Recognition of L-rhamnose 1-epimerase by a nanobody

A loop tryptophan offers a broad aromatic face beside the charged and polar side chains of a helix in L-rhamnose 1-epimerase from Actinomycetota. This site was the target of a 114-residue nanobody. All structures and binding effects described here are computed predictions that would still need testing by experiment.

Target sequence: MAVKRIGQVIGITPEDIQEYENLHANAWPSIIKIIKQANISNYSIFRYQNLLFAYLEYTGTDYEADMAKLAAEPEMQRWWKITDQMQWQVPEAKVNEWWHVINENFHVD

Starting nanobody, numbered sequentially along its chain: QVQLVESGGGLVQVGGSLRLSCVVSGSVNPNAPIGWYRQAPGKRREMVADIFPRVGTDYAGSVKGRFTISRDNAKKTSYLQMNNVKPEDTGVYYCRLISERRYWGQGTQVTVSS

Predicted complex (target, then binder):
Amino acid sequence: MAVKRIGQVIGITPEDIQEYENLHANAWPSIIKIIKQANISNYSIFRYQNLLFAYLEYTGTDYEADMAKLAAEPEMQRWWKITDQMQWQVPEAKVNEWWHVINENFHVD
Amino acid sequence: QVQLVESGGGLVQVGGSLRLSCVVSGSVNPNAPIGWYRQAPGKRREMVADIFPRVGTDYAGSVKGRFTISRDNAKKTSYLQMNNVKPEDTGVYYCRLISERRYWGQGTQVTVSS
């Protein structure tokens, strides 16, 4: 059974760093539930300077379908309406990305 | 360096229409969120409409059904189509783009007269 490992990067506006970190220290229970229902686990967001790095694992069978269901949740839309205002896409981000997916160069179980 | 320049403001009669434009210069991602805000005299700047890639288009309740935001990435321009304007729509209209920082235009005055 394959686990899909995903690394991502996005910018954060400097003036929003404190609010962003406070929001995630007290993440809405509904958002955590939606994430788990999408077969996502080991989801971490790290900040270094004005960049956010995320790592997450996906254990479902249809990633695109699970992400579409997640994106359709009203509570996820309300959450993104807040957090997306604090973020900016790195120059390398593709048209269909908000967070830019980055290569995995090394893995050990 | 990113700059935003609004145009299209002016005097418009109650019930009339006006189209605002915001031209973006400089290098930005095509998906950079863009929005229109307004500020009436003595009031705080408020969101009118915005476009975010993951959440789509949103409007303030007071303008829903009357205003339409759109963008043309080839022209690096966003638009606010204002229909059936009301006296409450009077104010300075600003476009905003989010990139490595929040960028604002200088604003364009819209005055709704009876």

In the starting model, CDR1 hydrogen-bonded to the target's backbone through N29 and N31, and its P33 lay against the target's W98. CDR2 covered the helical stretch from Q77 to Q85 of the target, where binder D50 and D58 paired with K81, and binder R54 with D84. CDR3 reached the target's E15, D16, Q85 and W88. This design was the first running best.

Trial 1. Changing N to D at position 31, I to F at 98 and E to L at 100 gave a design inferior by the score. Binder D31 lost the hydrogen bond to the backbone of target V95, plausibly because aspartate lacks asparagine's donor group. The larger F98 and nonpolar L100 merely preserved contact with the target's Q85 and W88.

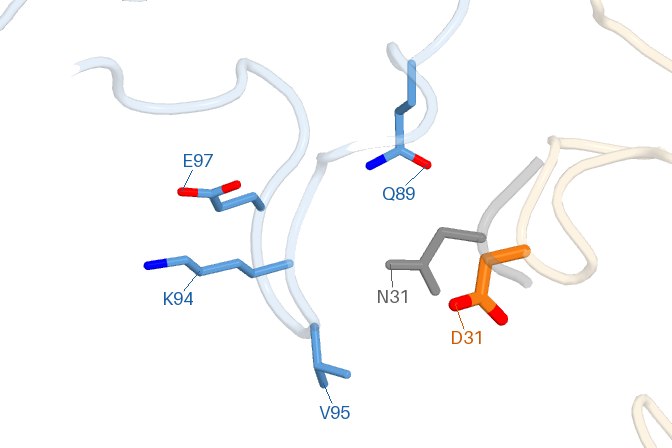
N to D at position 31 near target Q89 and V95, with the old side chain gray, the new one orange and target residues blue. The close-ups each come from a single predicted structure, whose polar contacts are dashed; some don't hold up in repeat predictions, and the text doesn't count them.

Trial 2. With N to D at position 29 and D to E at 50, the design was far inferior, and no reliable binding pose emerged. Binder N29 had hydrogen-bonded to the backbone of target Q89 and V90. Removing its donor, or lengthening the acid paired with target K81, may have disturbed the fit.

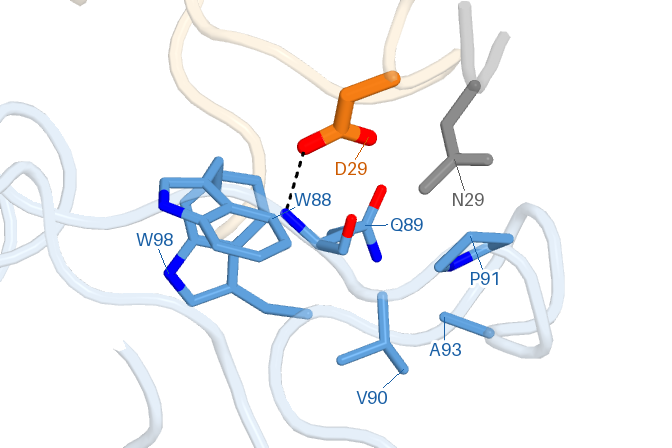
N to D at position 29 near target W88, Q89 and V90.

Trial 3. Substituting D to S at position 50, R to H at 54 and R to Y at 101 proved far inferior. The complex could not be modelled with confidence. Serine and histidine would be poor replacements for the salt bridges to target K81 and D84, whereas binder R101 had only grazed the target.

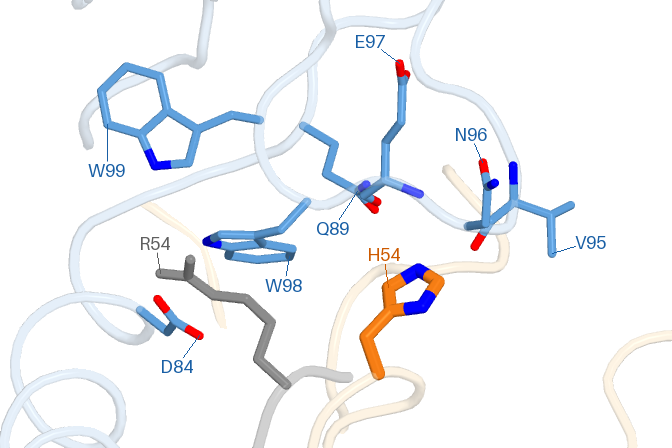
R to H at position 54, overlaid on the earlier pose, near target D84 and W98.

Trial 4. N to D at position 29, A to G at 32 and D to E at 50 were together inferior by the score. The binder shifted: D29 met the target's W88 and Q89 backbone, E50 had no steady partner, and P33 left the target's W98. The setback was smaller than in trial 2, which differed only at position 32, so glycine's flexibility may have helped the loop adapt.

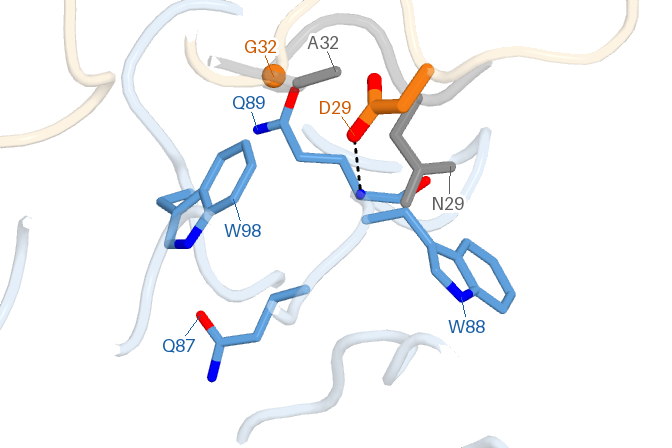
N to D at position 29 and A to G at 32 near target W88, Q89 and W98, with the old binder overlaid on the new pose.

Trial 5. The score was far inferior for N to T at position 29 with E to I at 100. Binder T29 touched target Q89 without the former backbone hydrogen bonds. I100 lay against target D16 instead of W88, probably a poor setting for a hydrocarbon side chain.

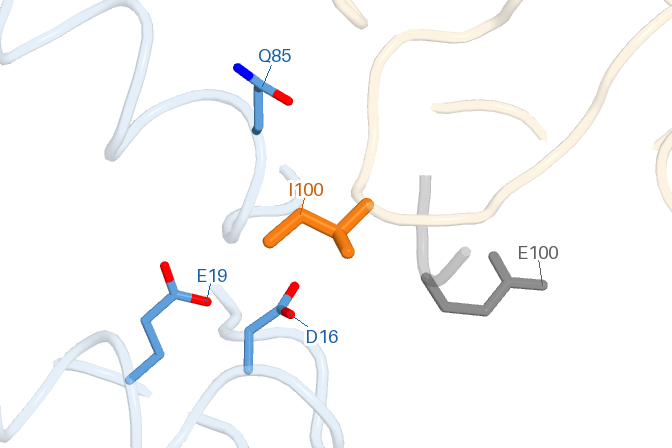
E to I at position 100 near target D16, E19 and Q85, with the old binder overlaid on the new pose.

Trial 6. F to D at position 52, R to Y at 54 and E to D at 100 made a far inferior design, with no dependable pose. Binder F52 had covered target K81, D84 and Q85. Placing an acid near D84 while removing its arginine partner probably invited repulsion.

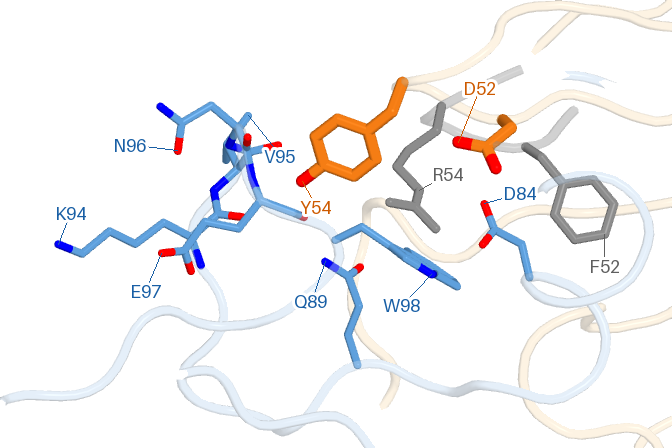
R to Y at position 54 and F to D at 52, overlaid on the earlier pose, near target D84 and W98.

Trial 7. The variant with N to Y at position 29 and A to N at 32 was inferior. Binder Y29 rested on target P91 in place of the backbone hydrogen bonds, and N32 found no lasting contact. The ring apparently could not make up for the small amide.

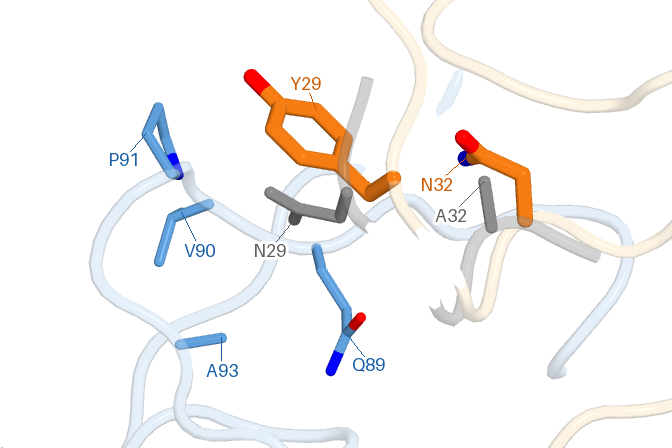
N to Y at position 29 and A to N at 32 near target Q89, V90 and P91.

Trial 8. Pairing A to N at position 32 with S to M at 99 was inferior by the score. Binder N32 only brushed target Q89, and M99, like the serine, stayed at the fringe of target T13 and W88. These contacts did not explain the decline.

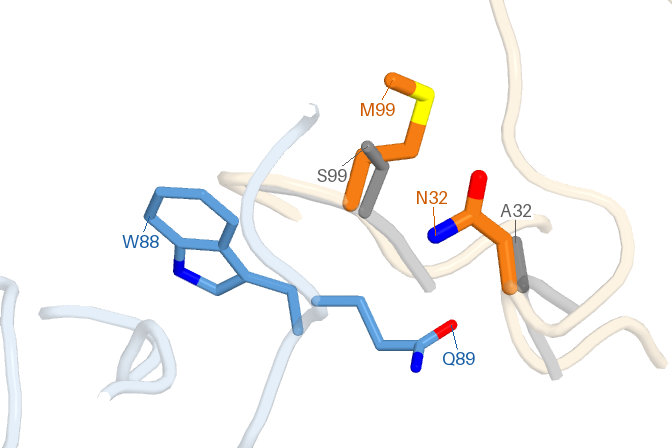
S to M at position 99 and A to N at 32 near target W88 and Q89.

Trial 9. F to Q at position 52 and S to L at 99 left the design far inferior. Its placement on the target became uncertain. Since binder S99 had been peripheral, losing the phenyl ring across the target's helix was the likelier cause.

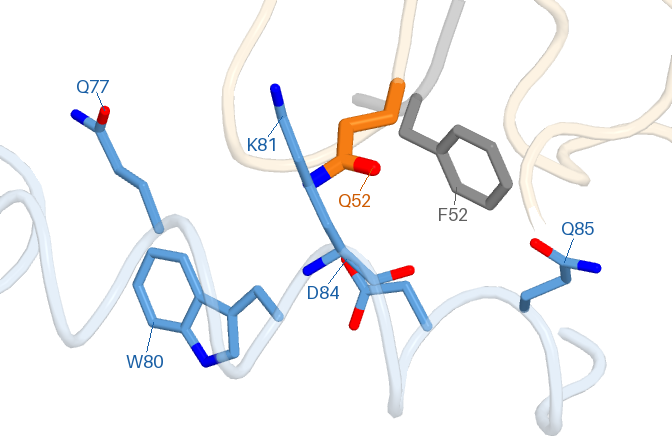
F to Q at position 52 near target K81, D84 and Q85.

Trial 10. A far inferior score followed N to S at position 29 and E to Y at 100. No convincing pose was found. Serine may have been too short to reach the target's backbone, or tyrosine too bulky beside its W88.

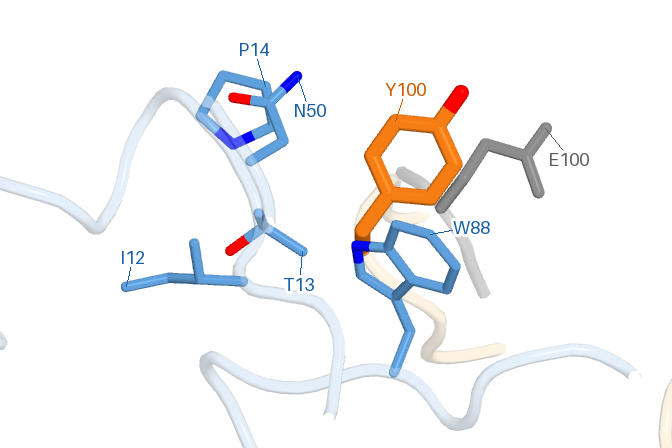
E to Y at position 100, overlaid on the earlier pose, near target T13, P14 and W88.

Trial 11. Changing P to I at position 33 and V to I at 55 gave a design superior by the score, which became the running best. Binder I33 kept contact with target W98 and added D84 and Q85, while I55 retained target Q77, W80 and K81. Binder R96 gained a hydrogen bond to target Q85. Fuller packing may have outweighed the loss of binder D50's salt bridge and R54's backbone hydrogen bond.

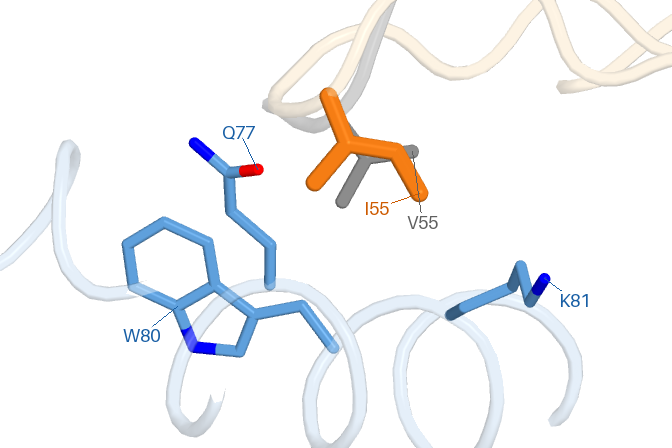
V to I at position 55 near target Q77, W80 and K81.

Trial 12. I to V at position 33, P to V at 53 and R to K at 102 were jointly superior, and all were carried into the running best. The smaller V33 largely withdrew from the target, V53 stayed on target W98, and binder F52 regained contact with target D84. K102 kept a salt bridge to target D16, though not to E15. The contacts gave no clear reason for the gain.

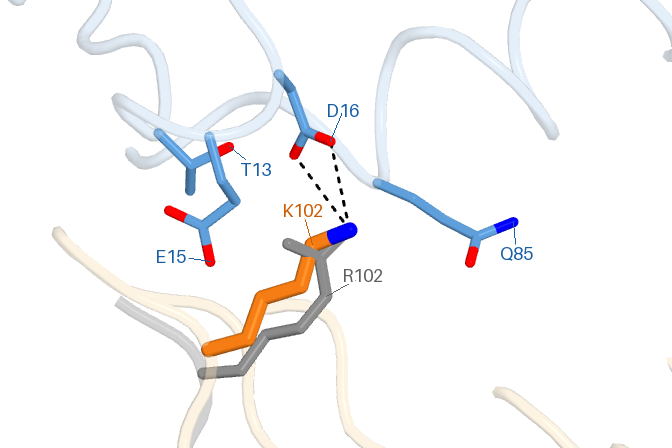
R to K at position 102 near target E15, D16 and Q85.

Trial 13. With N to G at position 31, S to D at 99 and R to H at 101, the score was essentially unchanged, and the running best stood. Binder G31 lost the hydrogen bond to target V95 but bonded to Q89 through its own backbone, perhaps in compensation. Positions 99 and 101 remained marginal.

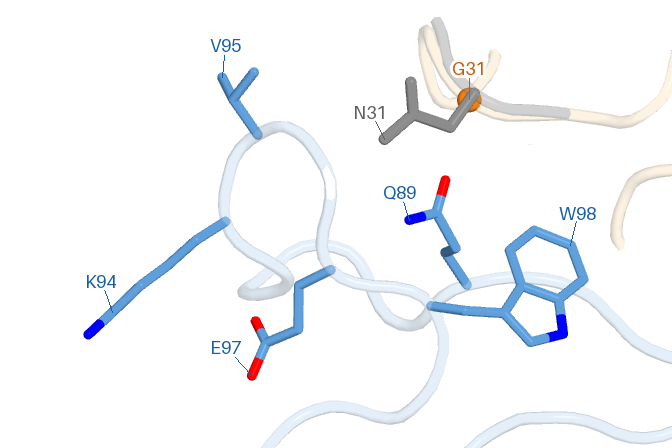
N to G at position 31 near target Q89, V95 and W98.

Trial 14. The combination of N to H at position 29, N to L at 31 and K to R at 102 was inferior. Binder H29 added hydrogen bonds to the backbone of target A93 and K94, and R102 still paired with target D16. L31, however, leaned on target V95 without hydrogen bonding, and binder I98 left target Q85. These losses may have outweighed the new bonds.

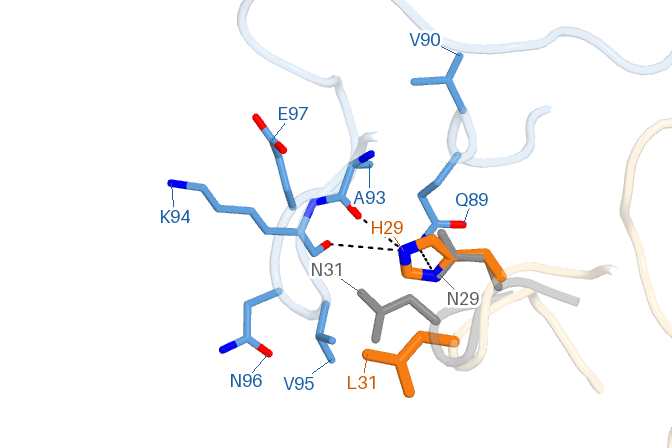
N to H at position 29 and N to L at 31 near target Q89, A93, K94 and V95.

Trial 15. R to L at position 54 with I to L at 55 was far inferior by the score. The model settled on no trustworthy pose. Binder R54 had lain against target W80 and W98 while pairing with D84, and leucine could supply neither its reach nor its charge. The altered branching at position 55 may also have mattered.

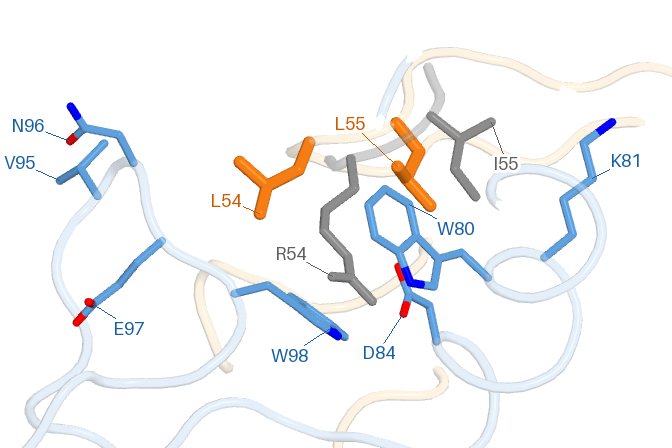
I to L at position 55 and R to L at 54, overlaid on the earlier pose, near target W80, D84 and W98.

Trial 16. Substituting N to L at position 29, N to S at 31 and K to N at 102 produced a far inferior design. Both CDR1 residues lost their hydrogen bonds and only skimmed the target. Binder N102 traded the salt bridge with target D16 for a hydrogen bond to E15, so polar anchoring probably weakened in two places.

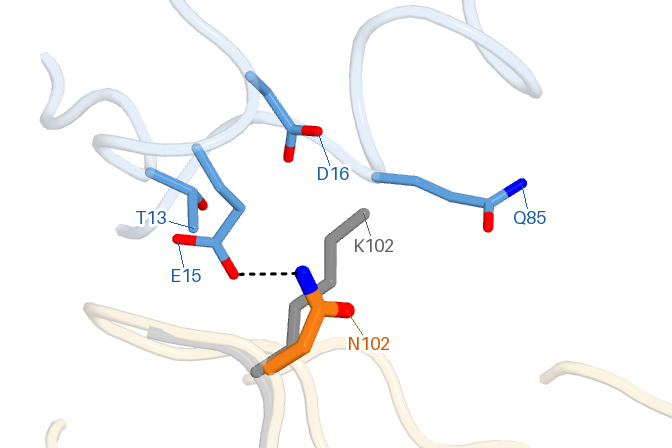
K to N at position 102 near target E15 and D16.

Trial 17. F to Y at position 52, R to E at 96 and K to R at 102 came out far inferior. Binder Y52 added hydrogen bonds to target Q85 and the K81 backbone, and R102 kept the salt bridge to target D16, but E96 lost its bond to Q85. Reversing a charge near an acidic surface may have been costly, although the contacts alone did not explain so large a fall.

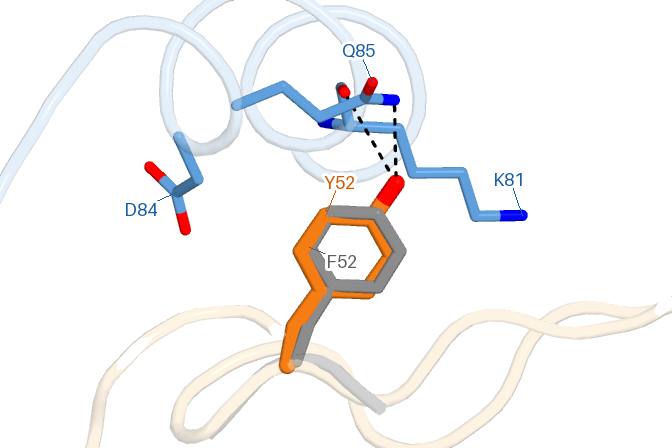
F to Y at position 52 near target K81, D84 and Q85.

The best design overall came from trial 12 and was far superior to the start by the score, with a confidently predicted interface. It carried P to V at positions 33 and 53, V to I at 55 and R to K at 102.

Final nanobody: QVQLVESGGGLVQVGGSLRLSCVVSGSVNPNAVIGWYRQAPGKRREMVADIFVRIGTDYAGSVKGRFTISRDNAKKTSYLQMNNVKPEDTGVYYCRLISERKYWGQGTQVTVSS

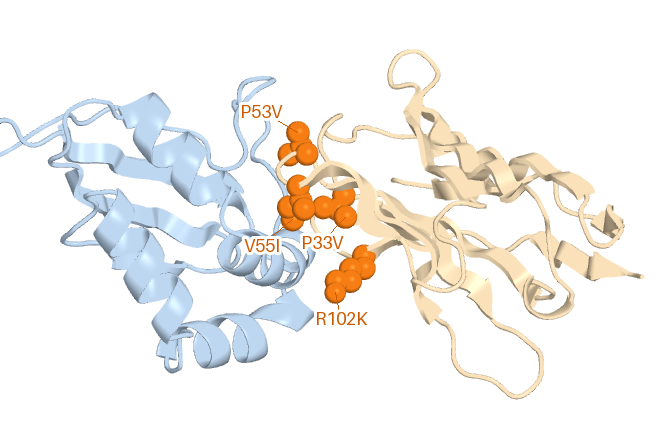
The final complex, with the target pale blue, the binder pale orange and side chains differing from the start as orange spheres.

For this target, the predictions favored a CDR2 that combined packing with charge pairing. Binder F52 covered the target's K81, D84 and Q85, and R54 joined its two tryptophans, W80 and W98, to its D84. Branched nonpolar residues at binder positions 53 and 55 suited the same tryptophans, while an acid at 58 paired with target K81. Around this core, the preferred design had asparagines at 29 and 31 for the target's Q89 and V95, arginine at 96 and isoleucine at 98 for its Q85, glutamate at 100 against its W88, and lysine at 102 for its D16.

The predictions argued against replacing binder N29, F52, R54 or E100, and against removing the positive charge at 96 or 102. Because substitutions always came in groups, these preferences are inferences, and extra hydrogen bonds alone did not ensure better predicted binding.